The target was a FAS1-like dehydratase domain-containing protein, or possibly a single domain of it. The site of interest centered on a beta strand with an edge available for pairing, bordered by helices and loops. The binder was a miniprotein of 79 residues. Every structure and every judgment about binding here came from computation, and none from experiment.

The target sequence: MSEWSFNAIIEEKDYVKEGRRMNIQTGDKFSWSRTFTAEDVLRFGELTGDRGIHHVRPDDQGRLMVHGLLTASIGTKIGGDLNYIAREMTSEFIRPVFTGDTVTCEVTIEKVEQKEGYKTVDMRAEYRNQHGKVVMYGSSSGIIKE

The starting binder sequence: GFSPEELREMAQSALDAFASEFKSMAGDEDVPVIAEIEPSPDSVKLTARPREPGEPPPPPLSLSPEELENYRRTQYGDQ

Modelled complex:
């Protein structure tokens, strides 16, 4: 069973309580953590079809390599909660992630511009492992419909 | 290790997966996507966006031996 935790500047109940999209502002931060298990990696491989040897055969320390998309999924939950629609996406993979690692994704809203009926949003994300090392950067521009 | 052909296939698979993830994040599984992969000494960068009207399809993925080695080192931890 994977472990994950949610930390947000904006409380989850505020998101649901209003019955509408959250009012995000430039500088808002969202944080989410997940510890990846061998079961997570094997199930993700079955689901996606990516069963490369590094994802199914443990290394000499008994670990599996975590799929980049599985690591990235920490950030995609935040986008879904915001009803975000991406128009450009960039990921920069820095270090491999292995089972047993805990990865924390921190999303920062870098720009919000109000338009008629929607907001344009720029965001970036840093993914750090339990030792404080960056494993991945992300960025995206897109919209939130109102 | 991996042969150059194996590394190219792994990089292509990563690029295809990233393009698929972009479609999910864009809310349109049928959107034509331009996705690019750029291995460098310190990282592998992937970008994705919708293909513009009239834009030609991307050429087949072509990575130099240096780019393939950068991909291997950053993604599989073998420096």
């Amino acid at each position: 069973m994977s472990e994950w935790s949610f930390n947000a500047i904006i409380e989850e109940k505020d998101y649901v309580k209003e019955g509408r999209r959250m009012n995000i502002q430039t500088g808002d931060k969202f944080s989410w953590s997940r510890t990846f298990t061998a079961e997570d990696v094997l199930r993700f491989g079955e689901l996606t079809g990516d069963r490369g040897i590094h994802h199914v055969r443990p290394d000499d320390q008994g670990r599996l390599m975590v799929h980049g998309l599985l690591t990235a999924s920490i950030g995609t939950k935040i986008g879904g909660d915001l009803n975000y629609i991406a128009r450009e996406m960039t990921s920069e993979f820095i270090r491999p992630v292995f089972t047993g690692d805990t990865v924390t994704c921190e999303v920062t809203i870098e720009k919000v511009e109000q338009k008629e009926g929607y907001k344009t949003v720029d965001m970036r994300a840093e993914y750090r492992n339990q030792h404080g090392k960056v494993v991945m950067y992300g960025s995206s521009s897109g919209i939130i419909k109102e | 290790g991996f042969s150059p052909e194996e590394l190219r296939e792994m990089a292509q698979s990563a690029l295809d997966a990233f393009a698929s993830e972009f479609k999910s994040m864009a809310g349109d599984e049928d959107v034509p996507v331009i996705a690019e992969i750029e291995p460098s000494p310190d990282s592998v960068k992937l970008t994705a966006r919708p293909r513009e009207p009239g834009e030609p399809p991307p050429p087949p993925l072509s990575l130099s031996p240096e780019e393939l080695e950068n991909y291997r080192r950053t993604q599989y931890g073998d420096q």

In the starting model, the binder's second strand lay alongside that target strand, with backbone hydrogen bonds from binder Val44, Leu46 and Ala48 to target Phe93, Ser91 and Met89, respectively. The binder's first helix covered the target from Ala86 to Ser91 and reached its helical residues Leu69 and Thr76. Tyr76, in the binder's second helix, rested against target His54 and Met65.

Each round made one or more substitutions in the best binder so far, the parent sequence, and was compared with it.

## Round 1: positions 22, 25 and 42

The first variant combined Phe22→Lys and Met25→Ile in the first helix with Asp42→Asn in a loop. The predicted effect was strongly negative, and the parent sequence stayed. The variant could not be placed on the target with any confidence. In the parent, Phe22 had covered target Ala86 through Met89, Met25 had touched target Thr76 and Met89, and Asp42 had been peripheral. Putting a charge and a branched side chain into that largely nonpolar contact was a plausible cause, though no substitution was isolated.

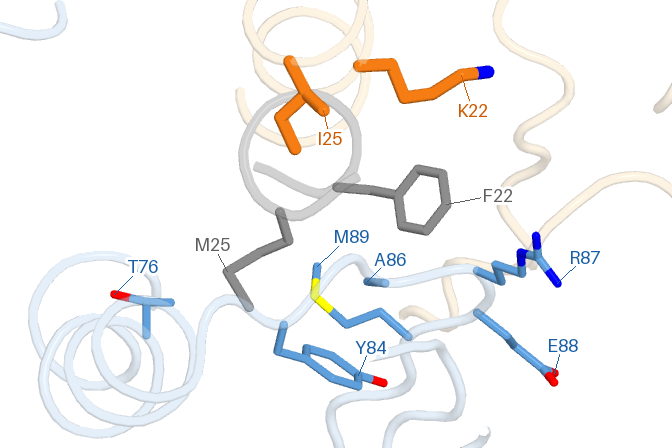
Phe22→Lys and Met25→Ile overlaid on the parent's pose near target Thr76, Tyr84 and Ala86 to Met89, with old side chains gray, new ones orange and target residues blue. In every panel, a dashed line is a polar contact in that particular model; the text counts only contacts that most of the models share.

## Round 2: position 75

With Gln75→Met, in the second helix, the modelled interaction got stronger, and this variant became the parent sequence. Glutamine had only grazed target Met65, Phe93 and Pro96. Methionine settled against Phe93, and the binder's neighboring Thr74 gained contact with target Ile94. A flexible nonpolar chain probably suited the aromatic ring better than a polar amide did.

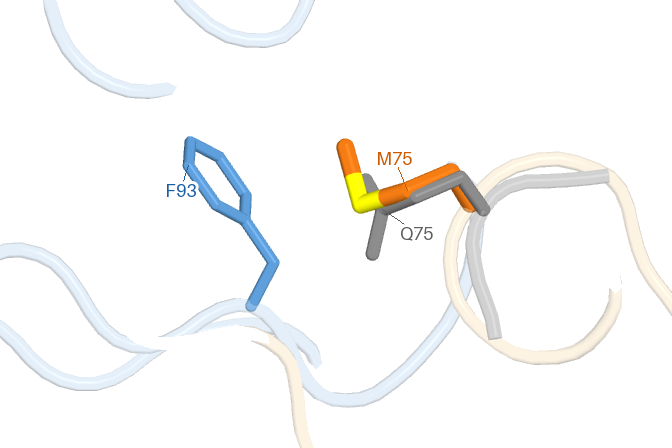
Gln75→Met beside target Phe93.

## Round 3: positions 22 and 45

Phe22→Met in the first helix, paired with Lys45→Arg in the second strand, was inferior by the score and was dropped. Methionine reached the same target residues as the ring had, Ala86 through Met89. Arginine kept target Thr90 and formed a salt bridge with Glu92, while binder Arg49 gained target Glu88. These contacts did not explain the decline, although methionine may have filled the space less well.

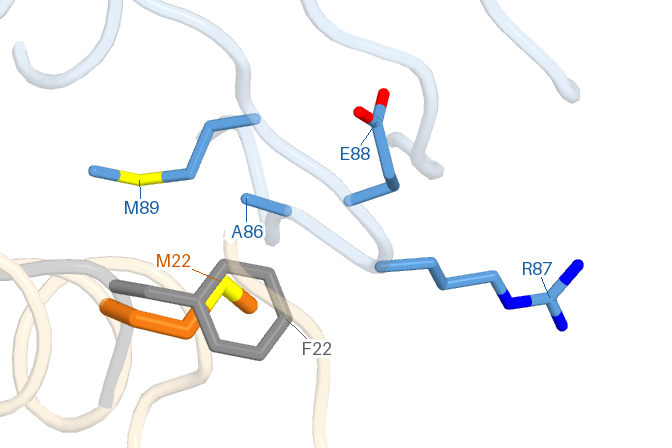
Phe22→Met against target Ala86, Arg87, Glu88 and Met89.

## Round 4: position 2

Phe2→Leu, in the binder's N-terminal loop, was predicted to be harmless but no improvement, so phenylalanine stayed. The ring had leaned on target His54, whereas leucine found no lasting partner. That contact apparently contributed little.

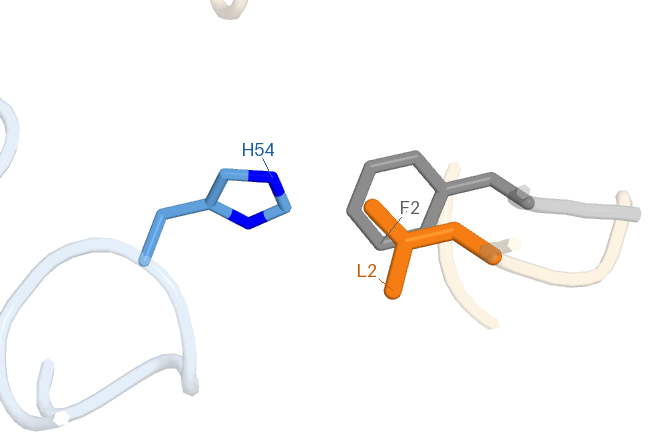
Phe2→Leu near target His54.

## Round 5: positions 22 and 49

Next came Phe22→Tyr with Arg49→Gly, in the second strand. The modelled interaction got weaker, and neither was kept. Tyrosine hydrogen-bonded to the backbone of target Arg87 and retained Met89, but lost close contact with Ala86 and Glu88. Position 49 was marginal before and after. Elsewhere, binder Ala17 gained target Thr48, and binder Thr47 traded packing for a hydrogen bond with target Thr90. The hydroxyl may have displaced the ring, or glycine may have loosened the strand.

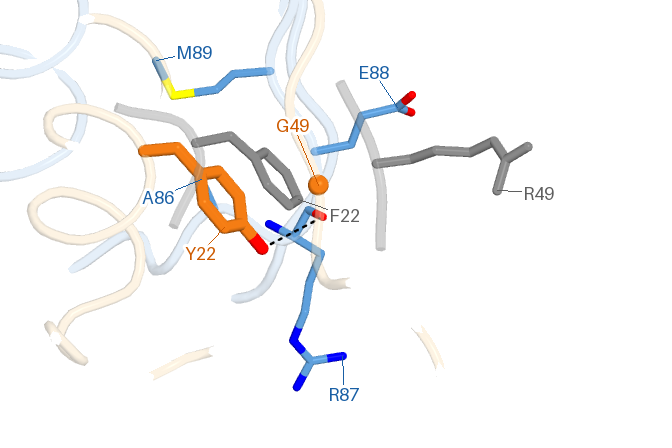
Phe22→Tyr and Arg49→Gly with target Ala86 to Met89.

## Round 6: positions 44 and 49

Val44→Leu and Arg49→Lys, both in the second strand, were predicted to be very harmful together, and the parent sequence stood. Leucine preserved the backbone bond to target Phe93 and added side-chain contact there, while lysine reached target Glu88. The only loss was between binder Thr47 and target Thr90, which hardly accounted for so large a fall. Valine's greater preference for strands may have mattered.

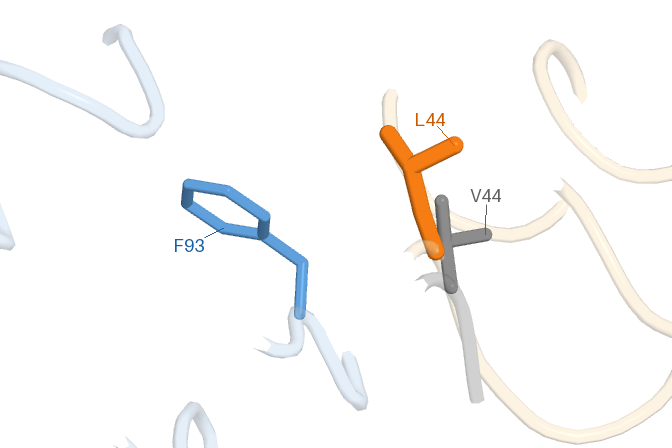
Val44→Leu next to target Phe93.

## Round 7: positions 26 and 42

For Ala26→Ile in the first helix and Asp42→Glu in a loop, the predicted effect was negative, and both were discarded. Position 26 only skimmed target Ala86, and position 42 target Ile94, before and after. Binder Met25 gained packing with Ala86, but binder Glu21 lost target Met89, and binder Thr47 switched from packing to hydrogen bonding with target Thr90. The bulkier isoleucine may have nudged the helix.

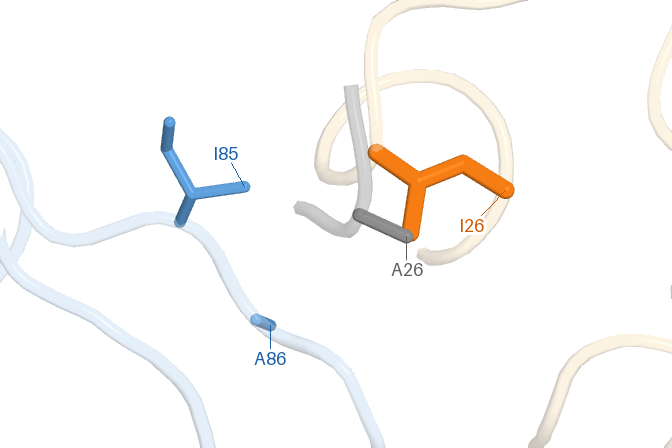
Ala26→Ile near target Ile85 and Ala86.

## Round 8: positions 74 and 77

Thr74→Val in the second helix and Gly77→Glu in the following loop were superior by the score, and both entered the parent sequence. Valine lay against target Ile94 as threonine had, with a methyl replacing the hydroxyl, a reasonable match for a nonpolar partner. Position 77 still only brushed target Pro96. Next door, however, binder Asp78 gained a salt bridge with target Arg63 and contact with Phe98. Better packing or a repositioned tail could have been responsible, and neither substitution was tested alone.

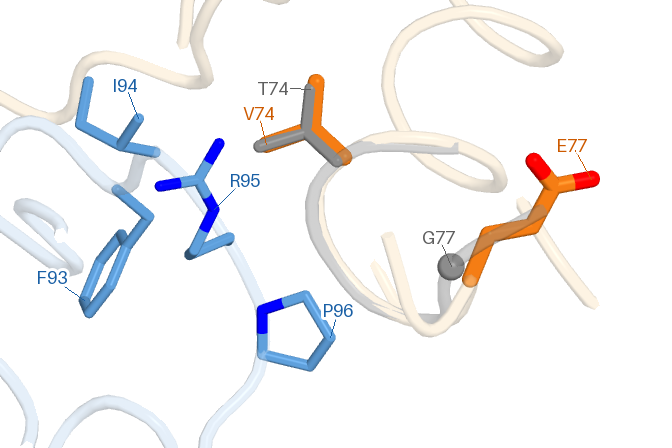
Thr74→Val and Gly77→Glu alongside target Phe93, Ile94, Arg95 and Pro96.

## Round 9: positions 46 and 78

Leu46→Val in the second strand came with Asp78→Ser in the tail. The pair was predicted to be harmful and was set aside. Valine retained leucine's backbone bond to target Ser91 and its contact with Phe93. Serine, short and uncharged, lost the salt bridge to target Arg63 and most of the contact with Phe98. That loss was the more visible explanation, though the smaller valine could have contributed.

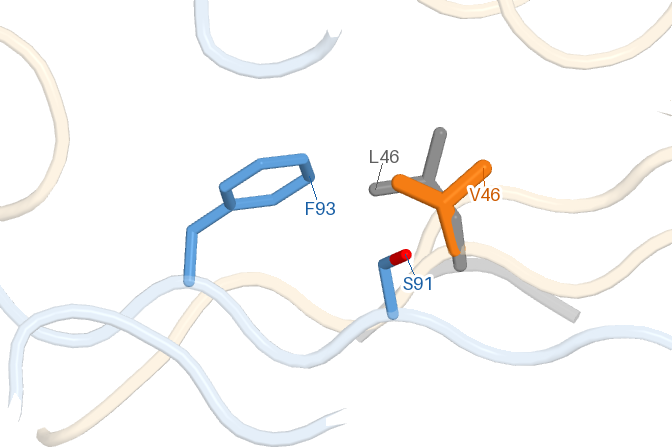
Leu46→Val by target Ser91 and Phe93.

## Round 10: position 45

Lys45→Arg on its own left the modelled interaction essentially unchanged, and lysine was retained. Lysine had touched target Thr90 and Glu92. Arginine kept only Thr90, this time without a salt bridge. Either long, basic side chain seemed acceptable, which pointed toward Phe22→Met as the liability in round 3, albeit in a different parent sequence.

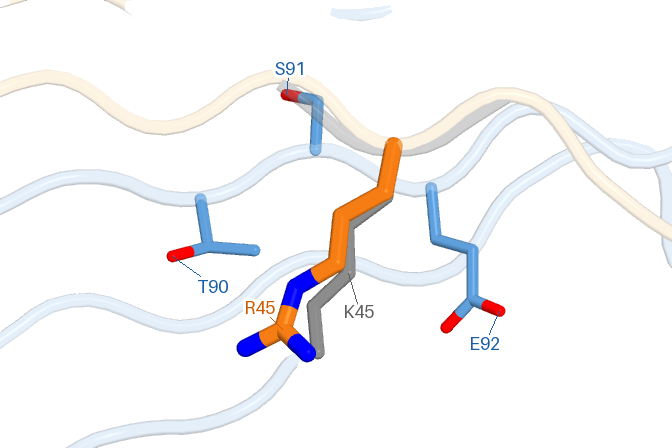
Lys45→Arg across from target Thr90, Ser91 and Glu92.

## Round 11: positions 13, 23 and 78

Ser13→Lys and Lys23→Arg in the first helix were joined by Asp78→Glu. The predicted effect was positive, and all three were carried forward. Positions 13 and 23 had no persistent target contact in either form. Glutamate maintained the salt bridge to target Arg63 and the contact with Phe98. Its extra reach might have eased that pairing, or the other substitutions might have steadied the helix, but the contacts did not reveal the cause.

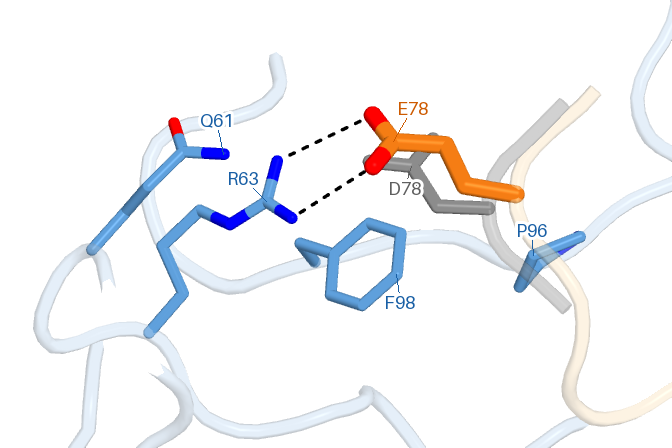
Asp78→Glu among target Gln61, Arg63, Pro96 and Phe98.

## Round 12: position 75

Met75→Gln restored the original residue, and the modelled interaction got weaker, so methionine remained. The packing against target Phe93 gave way to glancing contacts with Met65, Phe93 and Pro96. This mirrored round 2 in a newer background, supporting the inference that this spot favored a nonpolar side chain.

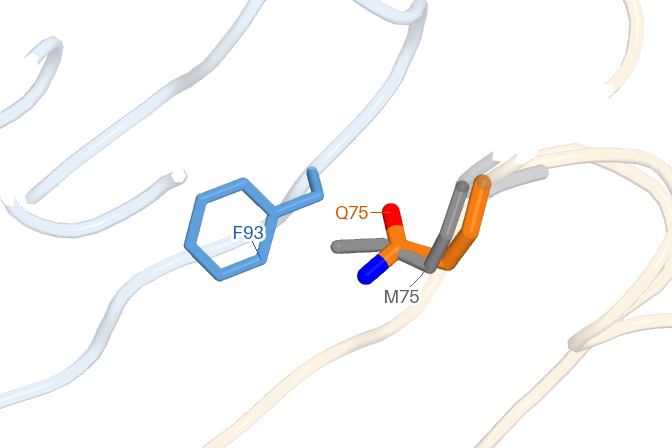
Met75→Gln beside target Phe93.

## Round 13: positions 26 and 45

The combination of Ala26→Phe and Lys45→Arg was inferior by the score and went no further. Arginine again kept target Thr90 and let go of Glu92. Phenylalanine gained nothing, merely grazing target Ala86. Meanwhile, binder Glu21 lost target Met89, and binder Met25 lost its backbone bond to Ala86. Since arginine alone had been neutral, bulk at position 26 was the likelier cause, in line with round 7.

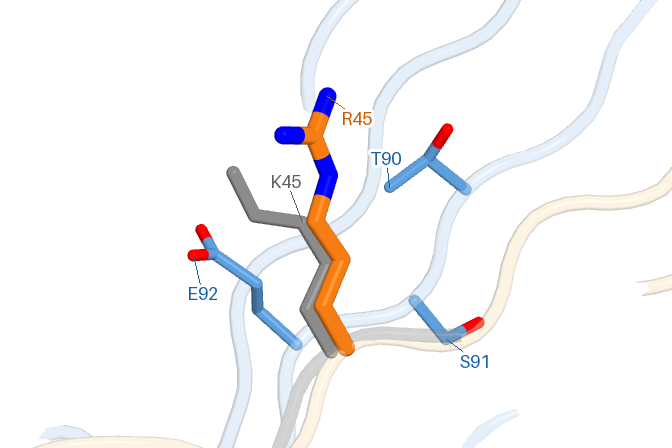
Lys45→Arg with target Thr90, Ser91 and Glu92.

## Round 14: position 62

Ser62→Arg, in a binder loop, had a neutral predicted effect and was not adopted. Neither residue made sustained contact with the target, so the added charge presumably had nothing to engage.

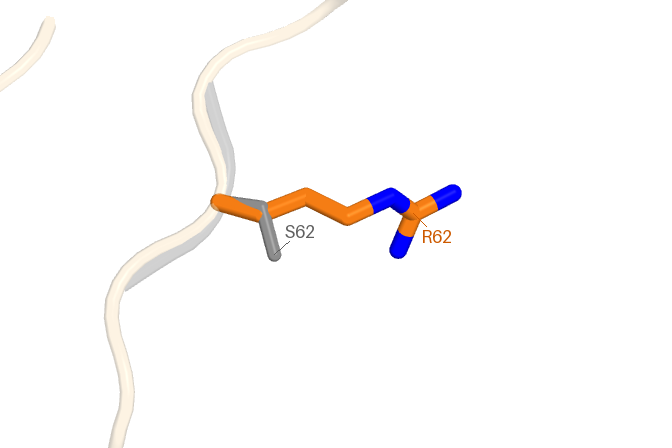
Ser62→Arg, with no target residue near enough to draw.

## Round 15: positions 43 and 75

When Ser43→Gly in the second strand accompanied Met75→Ser, the modelled interaction got much weaker, and the parent sequence was kept. Glycine gave up serine's hydrogen bond and packing with target Glu92, although binder Ser40 took these over. Serine at 75 no longer reached target Phe93. Binder Tyr76 also lost target Met65, and binder Phe2 lost target His54. Trimming both side chains seemed to loosen a wider region, though their shares could not be separated.

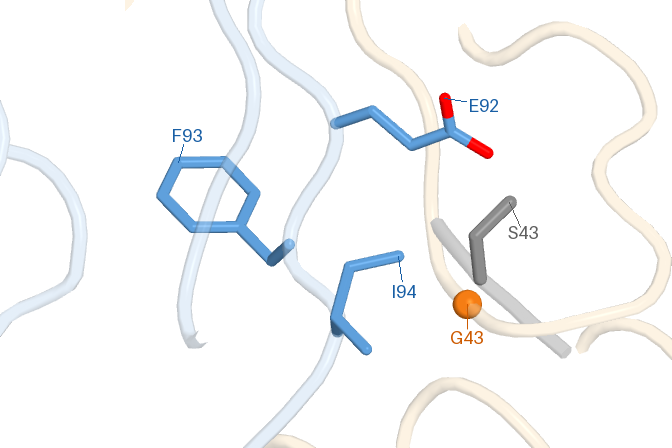
Ser43→Gly near target Glu92, Phe93 and Ile94.

## Round 16: positions 21, 45 and 78

This variant carried Glu21→Pro in the first helix, Lys45→Ile and Glu78→Phe. It was far inferior by the score, and none was retained. Proline lost glutamate's hydrogen bond to target Thr76 and its contact with Met89. A turn away, binder Met25 came off target Thr76, Ala86 and Met89, as might be expected if proline had distorted the helix. Isoleucine kept only target Glu92, and phenylalanine kept target Phe98 but could not form the Arg63 salt bridge. New contacts from binder Thr47 and Arg49 evidently did not compensate.

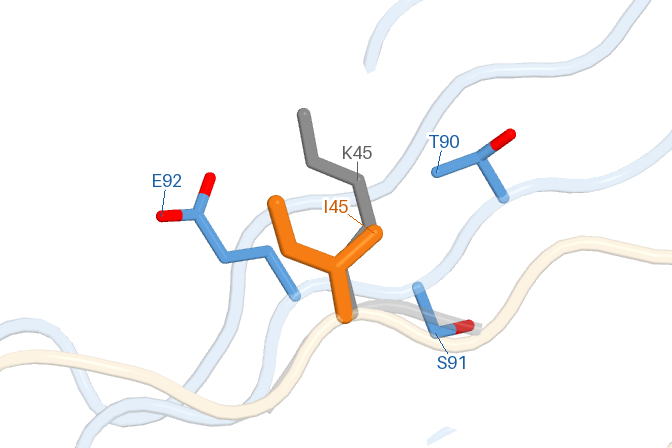
Lys45→Ile opposite target Thr90, Ser91 and Glu92.

## Round 17: positions 18 and 46

Phe18→Tyr in the first helix and Leu46→Phe in the second strand together scored about level with the parent sequence, which stayed. Phe18 had lain over target Met89, Thr90 and Ser91. Tyrosine kept packing against Met89 and Ser91, and added hydrogen bonds to that stretch of backbone and to the serine. Position 46 retained its links to target Ser91 and Phe93. The new bonds may only have repaid the cost of taking a hydroxyl out of water, or the substitutions may have offset each other.

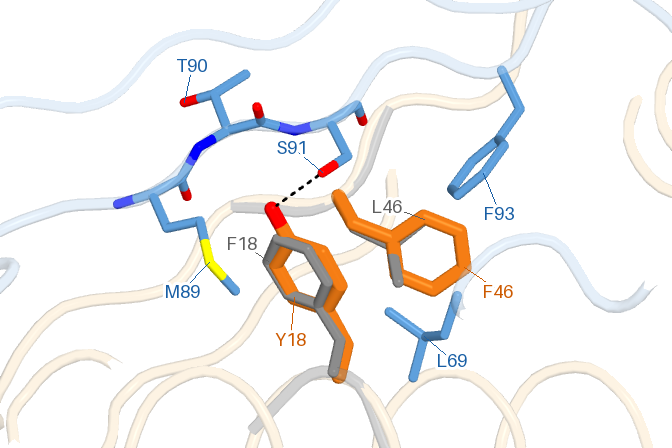
Phe18→Tyr and Leu46→Phe with target Leu69, Met89, Thr90, Ser91 and Phe93.

## Round 18: position 42

Asp42→Trp was predicted to be neither helpful nor harmful, and aspartate stayed. From this loop, both residues made only fleeting contact with target Phe93 and Ile94. Even a large ring apparently found nothing to nestle against.

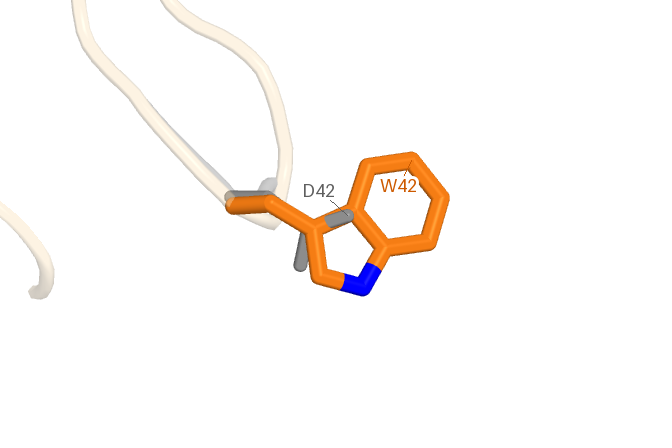
Asp42→Trp, with no target residue within drawing range.

## Round 19: positions 25 and 75

With Met25→Gln and Met75→Leu, the modelled interaction held steady, and the parent sequence was retained. Glutamine lost target Tyr84 but kept Thr76, Met89 and the backbone bond to Ala86, perhaps because it resembles methionine in length and flexibility. Leucine still rested on target Phe93, consistent with a preference for nonpolar bulk there.

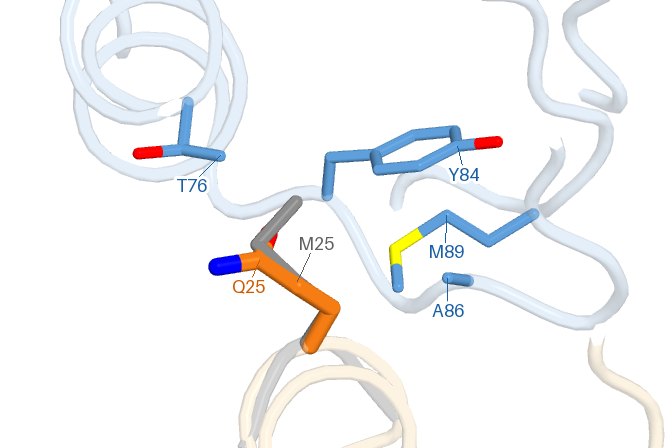
Met25→Gln amid target Thr76, Tyr84, Ala86 and Met89.

## What the predictions favored

The best design overall was the one from round 11, carrying Ser13→Lys, Lys23→Arg, Thr74→Val, Gln75→Met, Gly77→Glu and Asp78→Glu. It was far superior to the start by the score, and its interface was predicted with confidence.

Its sequence: GFSPEELREMAQKALDAFASEFRSMAGDEDVPVIAEIEPSPDSVKLTARPREPGEPPPPPLSLSPEELENYRRVMYEEQ

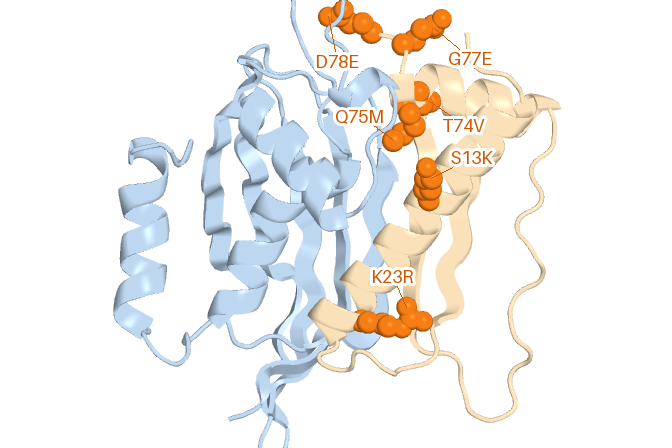
The whole final complex, with the target pale blue, the binder pale orange and side chains that differ from the start as orange spheres.

The predictions favored a binder that paired with the target's strand through the backbones of binder residues 44, 46 and 48. Along that binder strand, the best design kept valine at 44, serine at 43 to hydrogen-bond with target Glu92, and lysine at 45, where arginine did as well. Over target Ala86 to Ser91, the models favored an intact helix with an aromatic ring at 18, phenylalanine at 22, glutamate at 21 reaching target Thr76, a long unbranched side chain at 25 and a small one at 26.

At the binder's C-terminal end, the clearest preference was for a sizeable nonpolar residue at 75 against target Phe93: methionine, or probably leucine. Around it, Val74 met target Ile94, Tyr76 covered target His54 and Met65, and an acidic residue at 78 paired with target Arg63, although these were not tested singly.

Polar residues at 75 were disfavored. So, with the caution due to combined substitutions, were replacing Phe22, proline at 21, bulk at 26, glycine at 43 or 49, leucine at 44 and removing the charge at 78. Single substitutions at 2, 42 and 62 made little difference, and extra contacts alone were no guarantee of stronger predicted binding.